The starting design is an antibody Fv that has no well-defined predicted position on its target, the protein with UniProt accession Q10081. All structures and binding outcomes described here come from computation, not from measurement.

Target sequence: MSNLEFVYKYFNSLDVKELYDIYLLRTNVFVVEQKCAYPEVDEIDLKCGHLMLRNANGKLVAYARLIPEQQQTVRIGRVVVDPDERKNGYGRKLMLQALETSKQEFSSSKTFVLSSQEYAQPLYRSVGFKKCSDAYLEDGIPHVEMRLEL

Starting design: VH: QVQLVQSGAEVKKPGSSVKVSCKASGYTFTDYYMHWVRQAPGQGLEWIGAIDPSDSYTDYNQKFKGRATITADKSTSTAYMELSSLRSEDTAVYYCARYWEDTYMVPFDYWGQGTLVTVSS VL: QIQLTQSPSSLSASVGDRVTITCSASQSISYMYWYQQKPGKAPKAWIYGASSLESGVPSRFSGSGSGTDYTLTISSLQPEDFATYYCQQYSSYPLTFGGGTKVEIK

Binder residues carry the prefix H: for the heavy chain or L: for the light chain, and target residues have no prefix. Numbering runs sequentially along each chain and follows no antibody scheme. Each trial is compared with the current lead, which at first is the starting design.

Trial 1 is H:Y99F + L:Y90L, in CDR-H3 and CDR-L3. Without a settled complex, neither tyrosine has contacts to describe. Predicted affinity stays about the same, and the changes are not kept. The Fv still cannot be placed reliably, so making this pair of side chains more hydrophobic seems insufficient to anchor it.

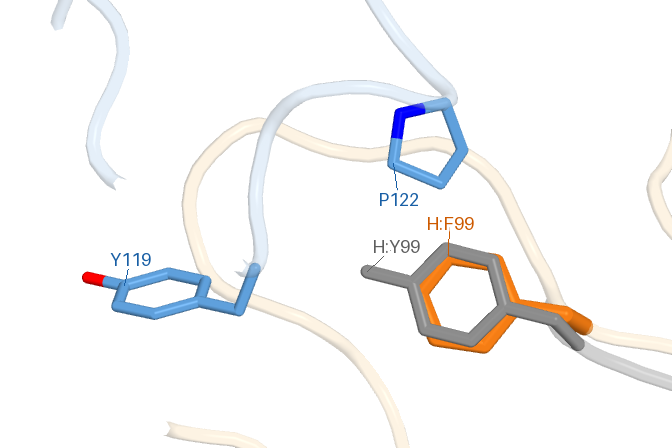
H:Y99F with target residues Y119 and P122; in the close-ups, the old side chain is gray, the new one orange and the target's residues blue. Each close-up shows one of several predicted models, with close polar atoms joined by dashes; the text goes by what most predictions agree on, which may be fewer bonds.

Trial 2, H:Y99E + H:M105E, puts glutamates at CDR-H3 positions that likewise have no defined partners. The design is more likely to bind, by the model, and becomes the current lead. The Fv now takes up a definite position. H:E99 rests against P122, while H:E105 lies along R86 and K87 and hydrogen bonds to the K87 backbone. Negative charge plausibly suits this basic loop of the target, although the trial cannot separate the two changes.

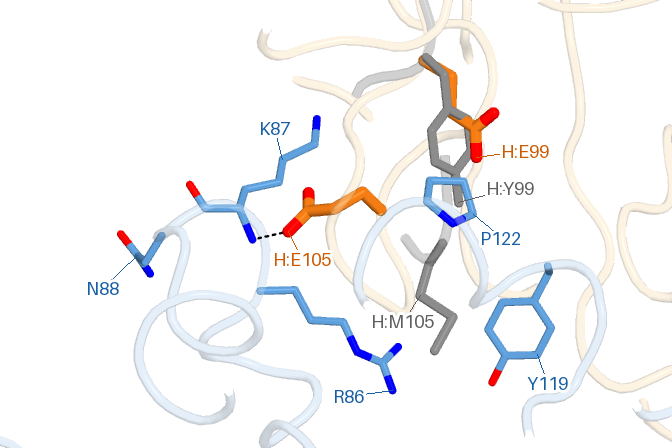
H:Y99E + H:M105E with target residues R86, K87, N88, Y119 and P122.

Trial 3, H:E105M + H:P107Y, restores the methionine and replaces a CDR-H3 proline. Beforehand, H:E105 touches R86 and K87, and H:P107 has no lasting contact with the target. Predicted affinity increases, and both changes are carried forward. H:M105 stays against R86, and H:Y107 takes over K87, lying against it and forming a hydrogen bond. More of CDR-H3 engages: H:E101 meets L123, H:Y104 meets F30, and H:D102 bonds to the K87 backbone. The light chain meanwhile gives up contacts with Q117, E118 and Y119. The gain may come from a better seated CDR-H3, which evidently does not need an acid at H:105.

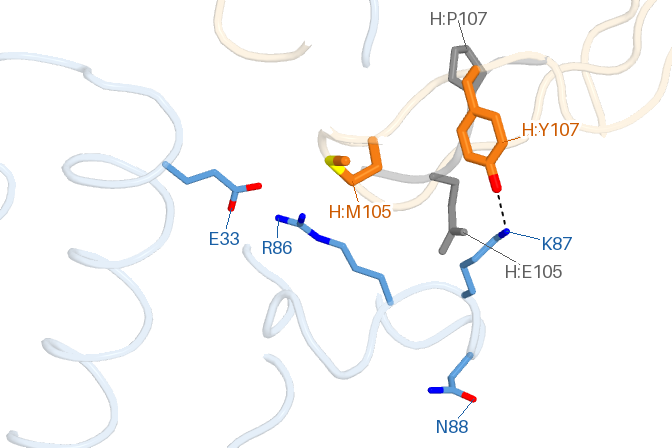
H:E105M + H:P107Y with target residues E33, R86, K87 and N88.

Trial 4 is H:E99I + L:Y31I. H:E99 sits against P122, and L:Y31, in CDR-L1, covers E33 and Q34 with a hydrogen bond to Q34. Predicted affinity decreases sharply, so the current lead stands. The Fv no longer has a reliable position at all. Isoleucine is shorter than either residue, branches close to the backbone and cannot form side-chain hydrogen bonds. Probably at least one of these positions is a polar anchor, but the trial does not show which.

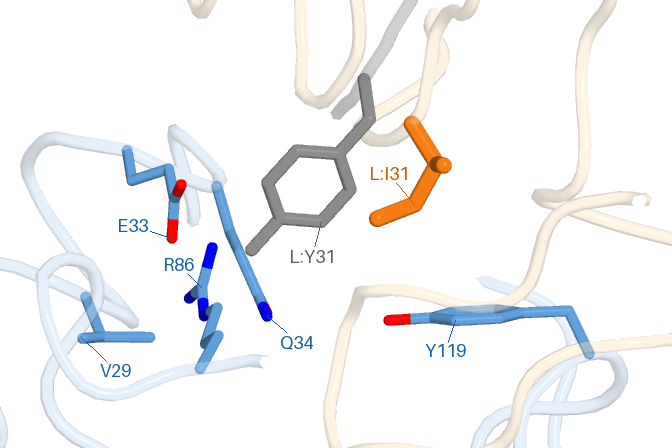
L:Y31I with target residues V29, E33, Q34, R86 and Y119.

Trial 5 combines H:A50E + H:T103E + H:Y107P. H:A50, in CDR-H2, makes no consistent contact, H:T103 touches V79 and L123, and H:Y107 holds K87. By the model, this design is far more likely to bind, and it becomes the current lead.

The Fv shifts on the target. H:E50 forms a salt bridge with R125, H:E103 lies across Y119, A120 and L123, and the restored H:P107 has no regular partner. H:E101 trades its packing against L123 for a backbone-to-backbone hydrogen bond there and also reaches S126. H:Y104 leaves F30 and bonds to the V81 backbone, while H:D102 lets go of K87. Pairing an acid with R125, where alanine offers nothing, is an attractive explanation, but the credit belongs to the three changes together.

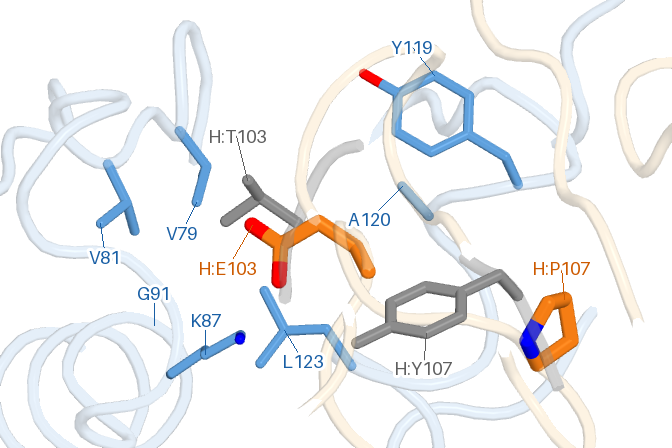
H:T103E + H:Y107P with target residues V79, V81, K87, Y119, A120 and L123.

Trial 6 makes the single change L:S91T in CDR-L3, where the serine only grazes E118 and P142. Predicted affinity is essentially unchanged, and the serine stays. Threonine brushes the same residues just as lightly, so its extra methyl group appears to find nothing useful to fill.

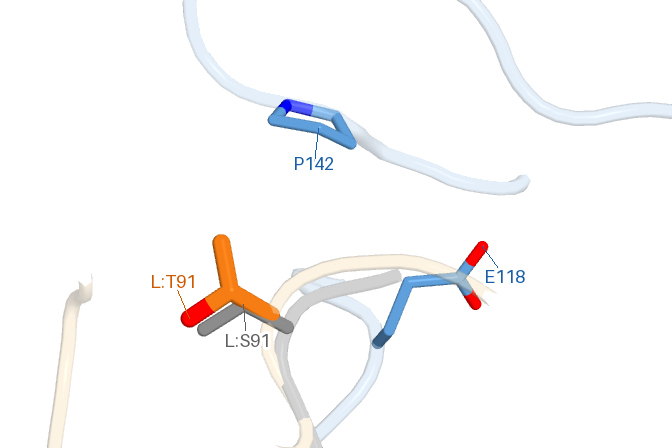
L:S91T with target residues E118 and P142.

Trial 7 is H:E103M + H:M105Q. The glutamate lies on Y119, A120 and L123, and the methionine on K87. The model finds the result about as likely to bind as the current lead, which is retained. H:M103 covers the same patch plus V79, and H:Q105 still touches K87. The hydrogen bonds from H:E101 to the L123 backbone and from H:Y104 to the V81 backbone disappear. Extra hydrophobic contact may offset those losses. The result also suggests that H:103 works through its long, flexible chain more than through its charge.

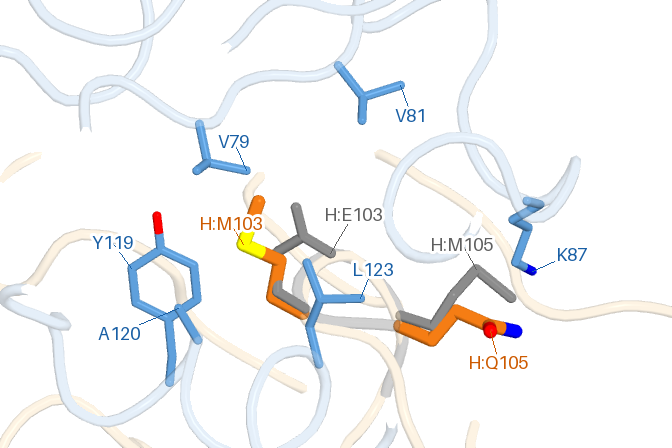
H:E103M + H:M105Q with target residues V79, V81, K87, Y119, A120 and L123.

Trial 8, H:D102E, lengthens a CDR-H3 aspartate that has no stable contact with the target. Predicted affinity decreases, and the change is dropped. The glutamate reaches G89 and bonds to its backbone, while H:Y104 loses its bond to V81 and picks up V29. Reaching G89 may pull the loop into a less favorable arrangement. The contacts explain this only partly, since trial 7 loses the same V81 bond at no net cost.

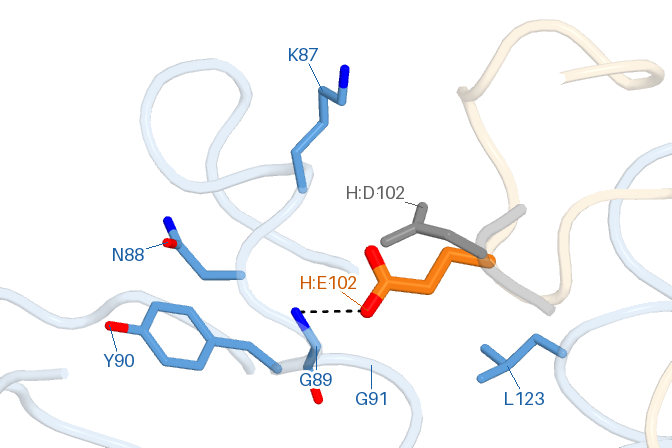
H:D102E with target residues K87, N88, G89, Y90, G91 and L123.

Trial 9 alters consecutive residues with H:D102E + H:E103L + H:Y104W. In the current lead, H:D102 is unengaged, H:E103 covers Y119, A120 and L123, and H:Y104 leans on V81 and R86 while bonding to the V81 backbone. The variant is less likely to bind, by the model, and is set aside. H:E102 again bonds to the G89 backbone, and H:L103 keeps the same neighbors. H:W104 touches V80, V81 and R86 but lacks the tyrosine's hydrogen bond. Farther off, H:Y57 meets K131 and L:Y48 bonds to K87, but the salt bridge from H:D55 to K130 breaks. Because H:D102E is unfavorable alone, the loss cannot be pinned on the leucine or the tryptophan.

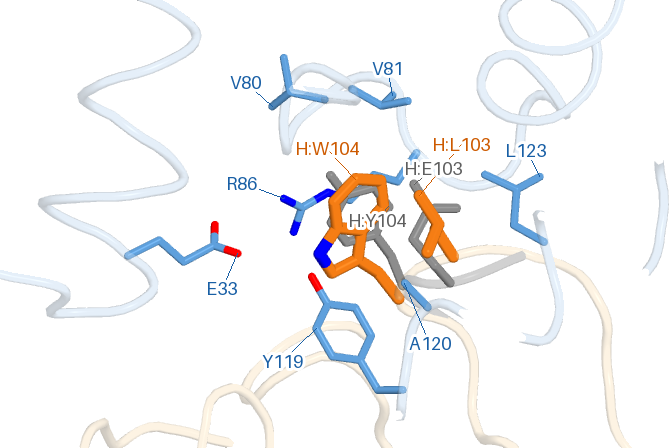
H:E103L + H:Y104W with target residues V80, V81, R86, Y119, A120 and L123.

Trial 10 is L:S30T in CDR-L1, where the serine hydrogen bonds to Q117 and touches Y119. Predicted affinity increases, making this the current lead. Threonine preserves those contacts and adds one with Q34. The likely reason is that its hydroxyl does the serine's job while its methyl group fills a small gap at the interface.

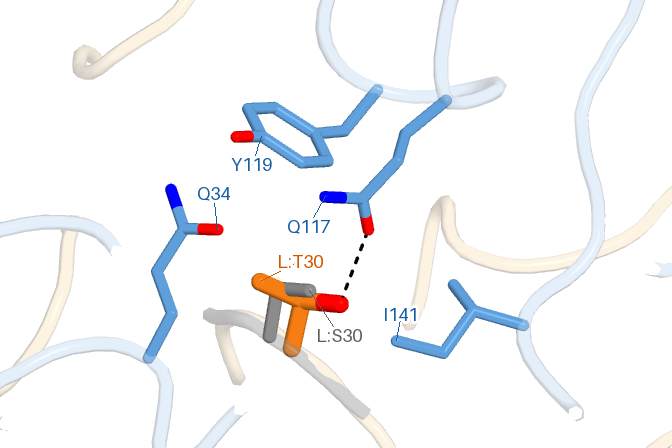
L:S30T with target residues Q34, Q117, Y119 and I141.

Trial 11 applies L:S91T to the new lead, whose L:S91 still skims E118 and P142. There is no appreciable change in predicted affinity, and the threonine is not adopted. Its contacts remain marginal, as expected at the rim of an interface. A salt bridge appears between H:D59 and K131 without evident benefit.

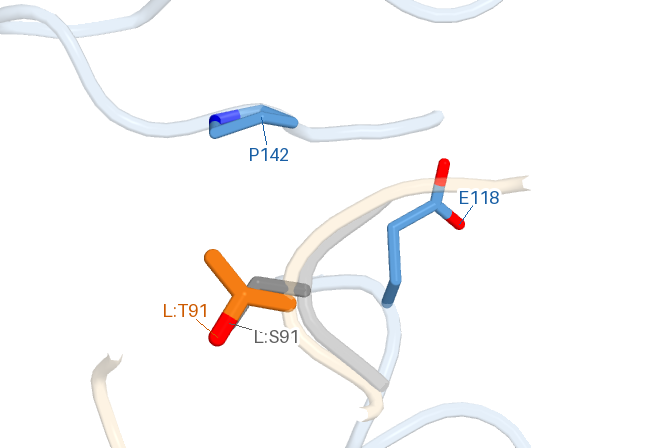
L:S91T shown beside target residues E118 and P142.

Trial 12 pairs H:Y33W + H:D102E. H:Y33, in CDR-H1, lies against R125, and H:D102 has no steady partner. By the model, binding is about equally likely, so the current lead stays. Tryptophan also lies against R125, and H:E102 bonds to the G89 backbone. H:Y104 gains Y119 and L:E54 forms a salt bridge with K87, while H:E103 leaves Y119 and A120 and H:S54 loses its bond to K130. The larger ring may compensate for the cost of H:D102E, though it is not tested alone and the lead has changed since trial 8.

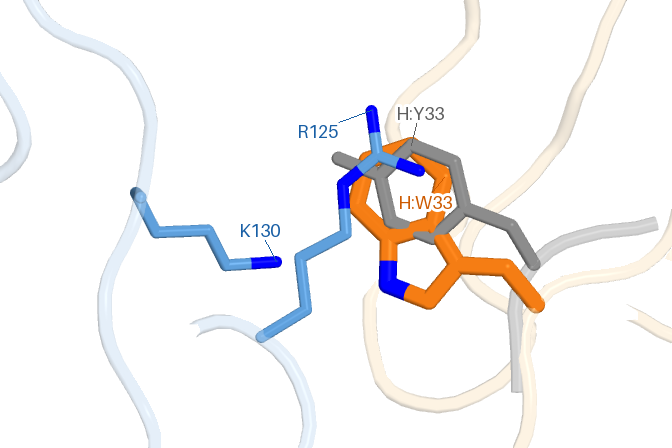
H:Y33W with target residues R125 and K130.

Trial 13 is H:Y104M + L:Y90E. H:Y104 engages V81 and R86. L:Y90 spreads over E118, Y119 and P122, hydrogen bonds to R125 and makes a backbone-to-backbone bond with Y119. Predicted affinity decreases, and both tyrosines are retained. The Fv shifts, with H:M104 turning to V79, Y119, A120 and L123, and L:E90 keeping only its Y119 contacts. H:Y33 gains P122. H:D52 and H:D55 pair with R125 in place of H:E50, and H:D52 and H:S54 release K130. One or both rings probably help hold the interface in register, and the substitute salt bridges do not seem to repay their loss.

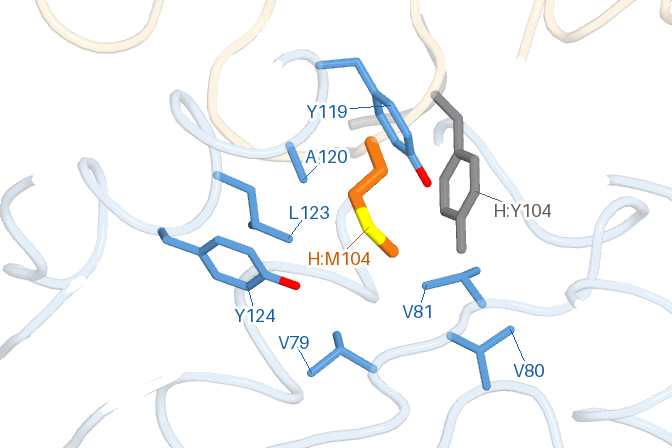
H:Y104M with target residues V79, V81, Y119, A120 and L123.

Trial 14 is H:E103L + L:T30S. H:E103 rests on Y119, A120 and L123, while L:T30 touches Q34 and Y119 and bonds to Q117. The design is far less likely to bind, by the model, and neither change is kept. Leucine adds V79 to its patch, and serine loses Q34. H:D59 gains a salt bridge with K131, H:E99 meets R125 and the H:E101 backbone bonds to S126. However, the bonds from H:S54 to K130 and from H:Y104 to V81 go, as does the packing of L:Y31 against E33. Undoing trial 10 presumably accounts for part of the drop. The branched leucine may add to it by fitting less well than glutamate or methionine, but the contacts do not clearly explain its size.

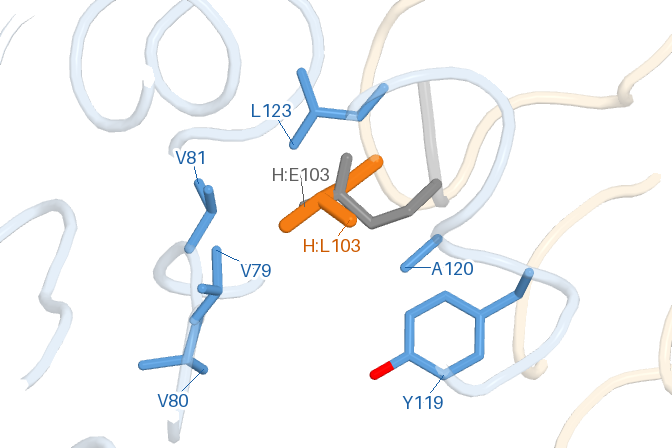
H:E103L with target residues V79, V80, V81, Y119, A120 and L123.

The best design overall is the lead from trial 10, which differs from the start by H:A50E + H:Y99E + H:T103E + L:S30T. By the model, it is far more likely to bind than the starting design, and its interface is predicted with confidence.

Final design: VH: QVQLVQSGAEVKKPGSSVKVSCKASGYTFTDYYMHWVRQAPGQGLEWIGEIDPSDSYTDYNQKFKGRATITADKSTSTAYMELSSLRSEDTAVYYCAREWEDEYMVPFDYWGQGTLVTVSS VL: QIQLTQSPSSLSASVGDRVTITCSASQSITYMYWYQQKPGKAPKAWIYGASSLESGVPSRFSGSGSGTDYTLTISSLQPEDFATYYCQQYSSYPLTFGGGTKVEIK

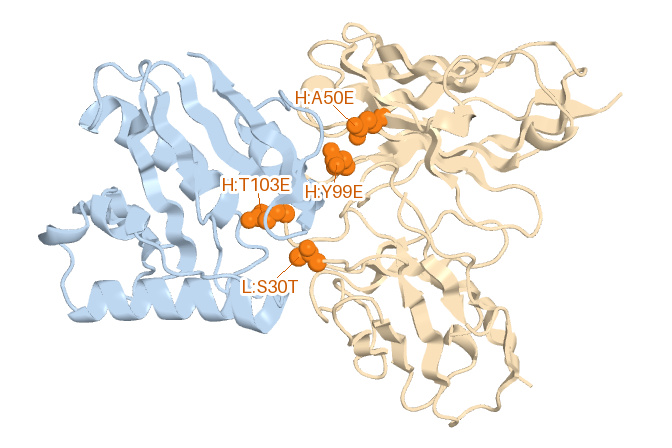
The whole final complex, with the target pale blue, the binder pale orange and the side chains that differ from the start as orange spheres.

Against this target, the predictions favor an acidic heavy chain facing the basic residues. H:E50 and H:E99 pair with R125, which H:Y33, L:Y90 and L:Y93 also surround. H:D52 and H:D55 pair with K130, helped by H:S54, and H:E101 pairs with R92. A long side chain such as glutamate, or perhaps methionine, suits H:103 on the Y119, A120 and L123 patch. Tyrosines that both pack and hydrogen bond are favored at H:104, L:31 and L:90, although they are only tested alongside other changes. Threonine at L:30 is the one gain traced to a single change, while L:91 accepts serine or threonine equally.

The predictions argue against lengthening H:D102 on its own and, less certainly, against leucine at H:103. They also disfavor isoleucines at H:99 and L:31 together, and removing the rings at H:104 and L:90 together. Added contacts or hydrophobic bulk do not reliably raise predicted affinity when they disturb the polar interactions already in place.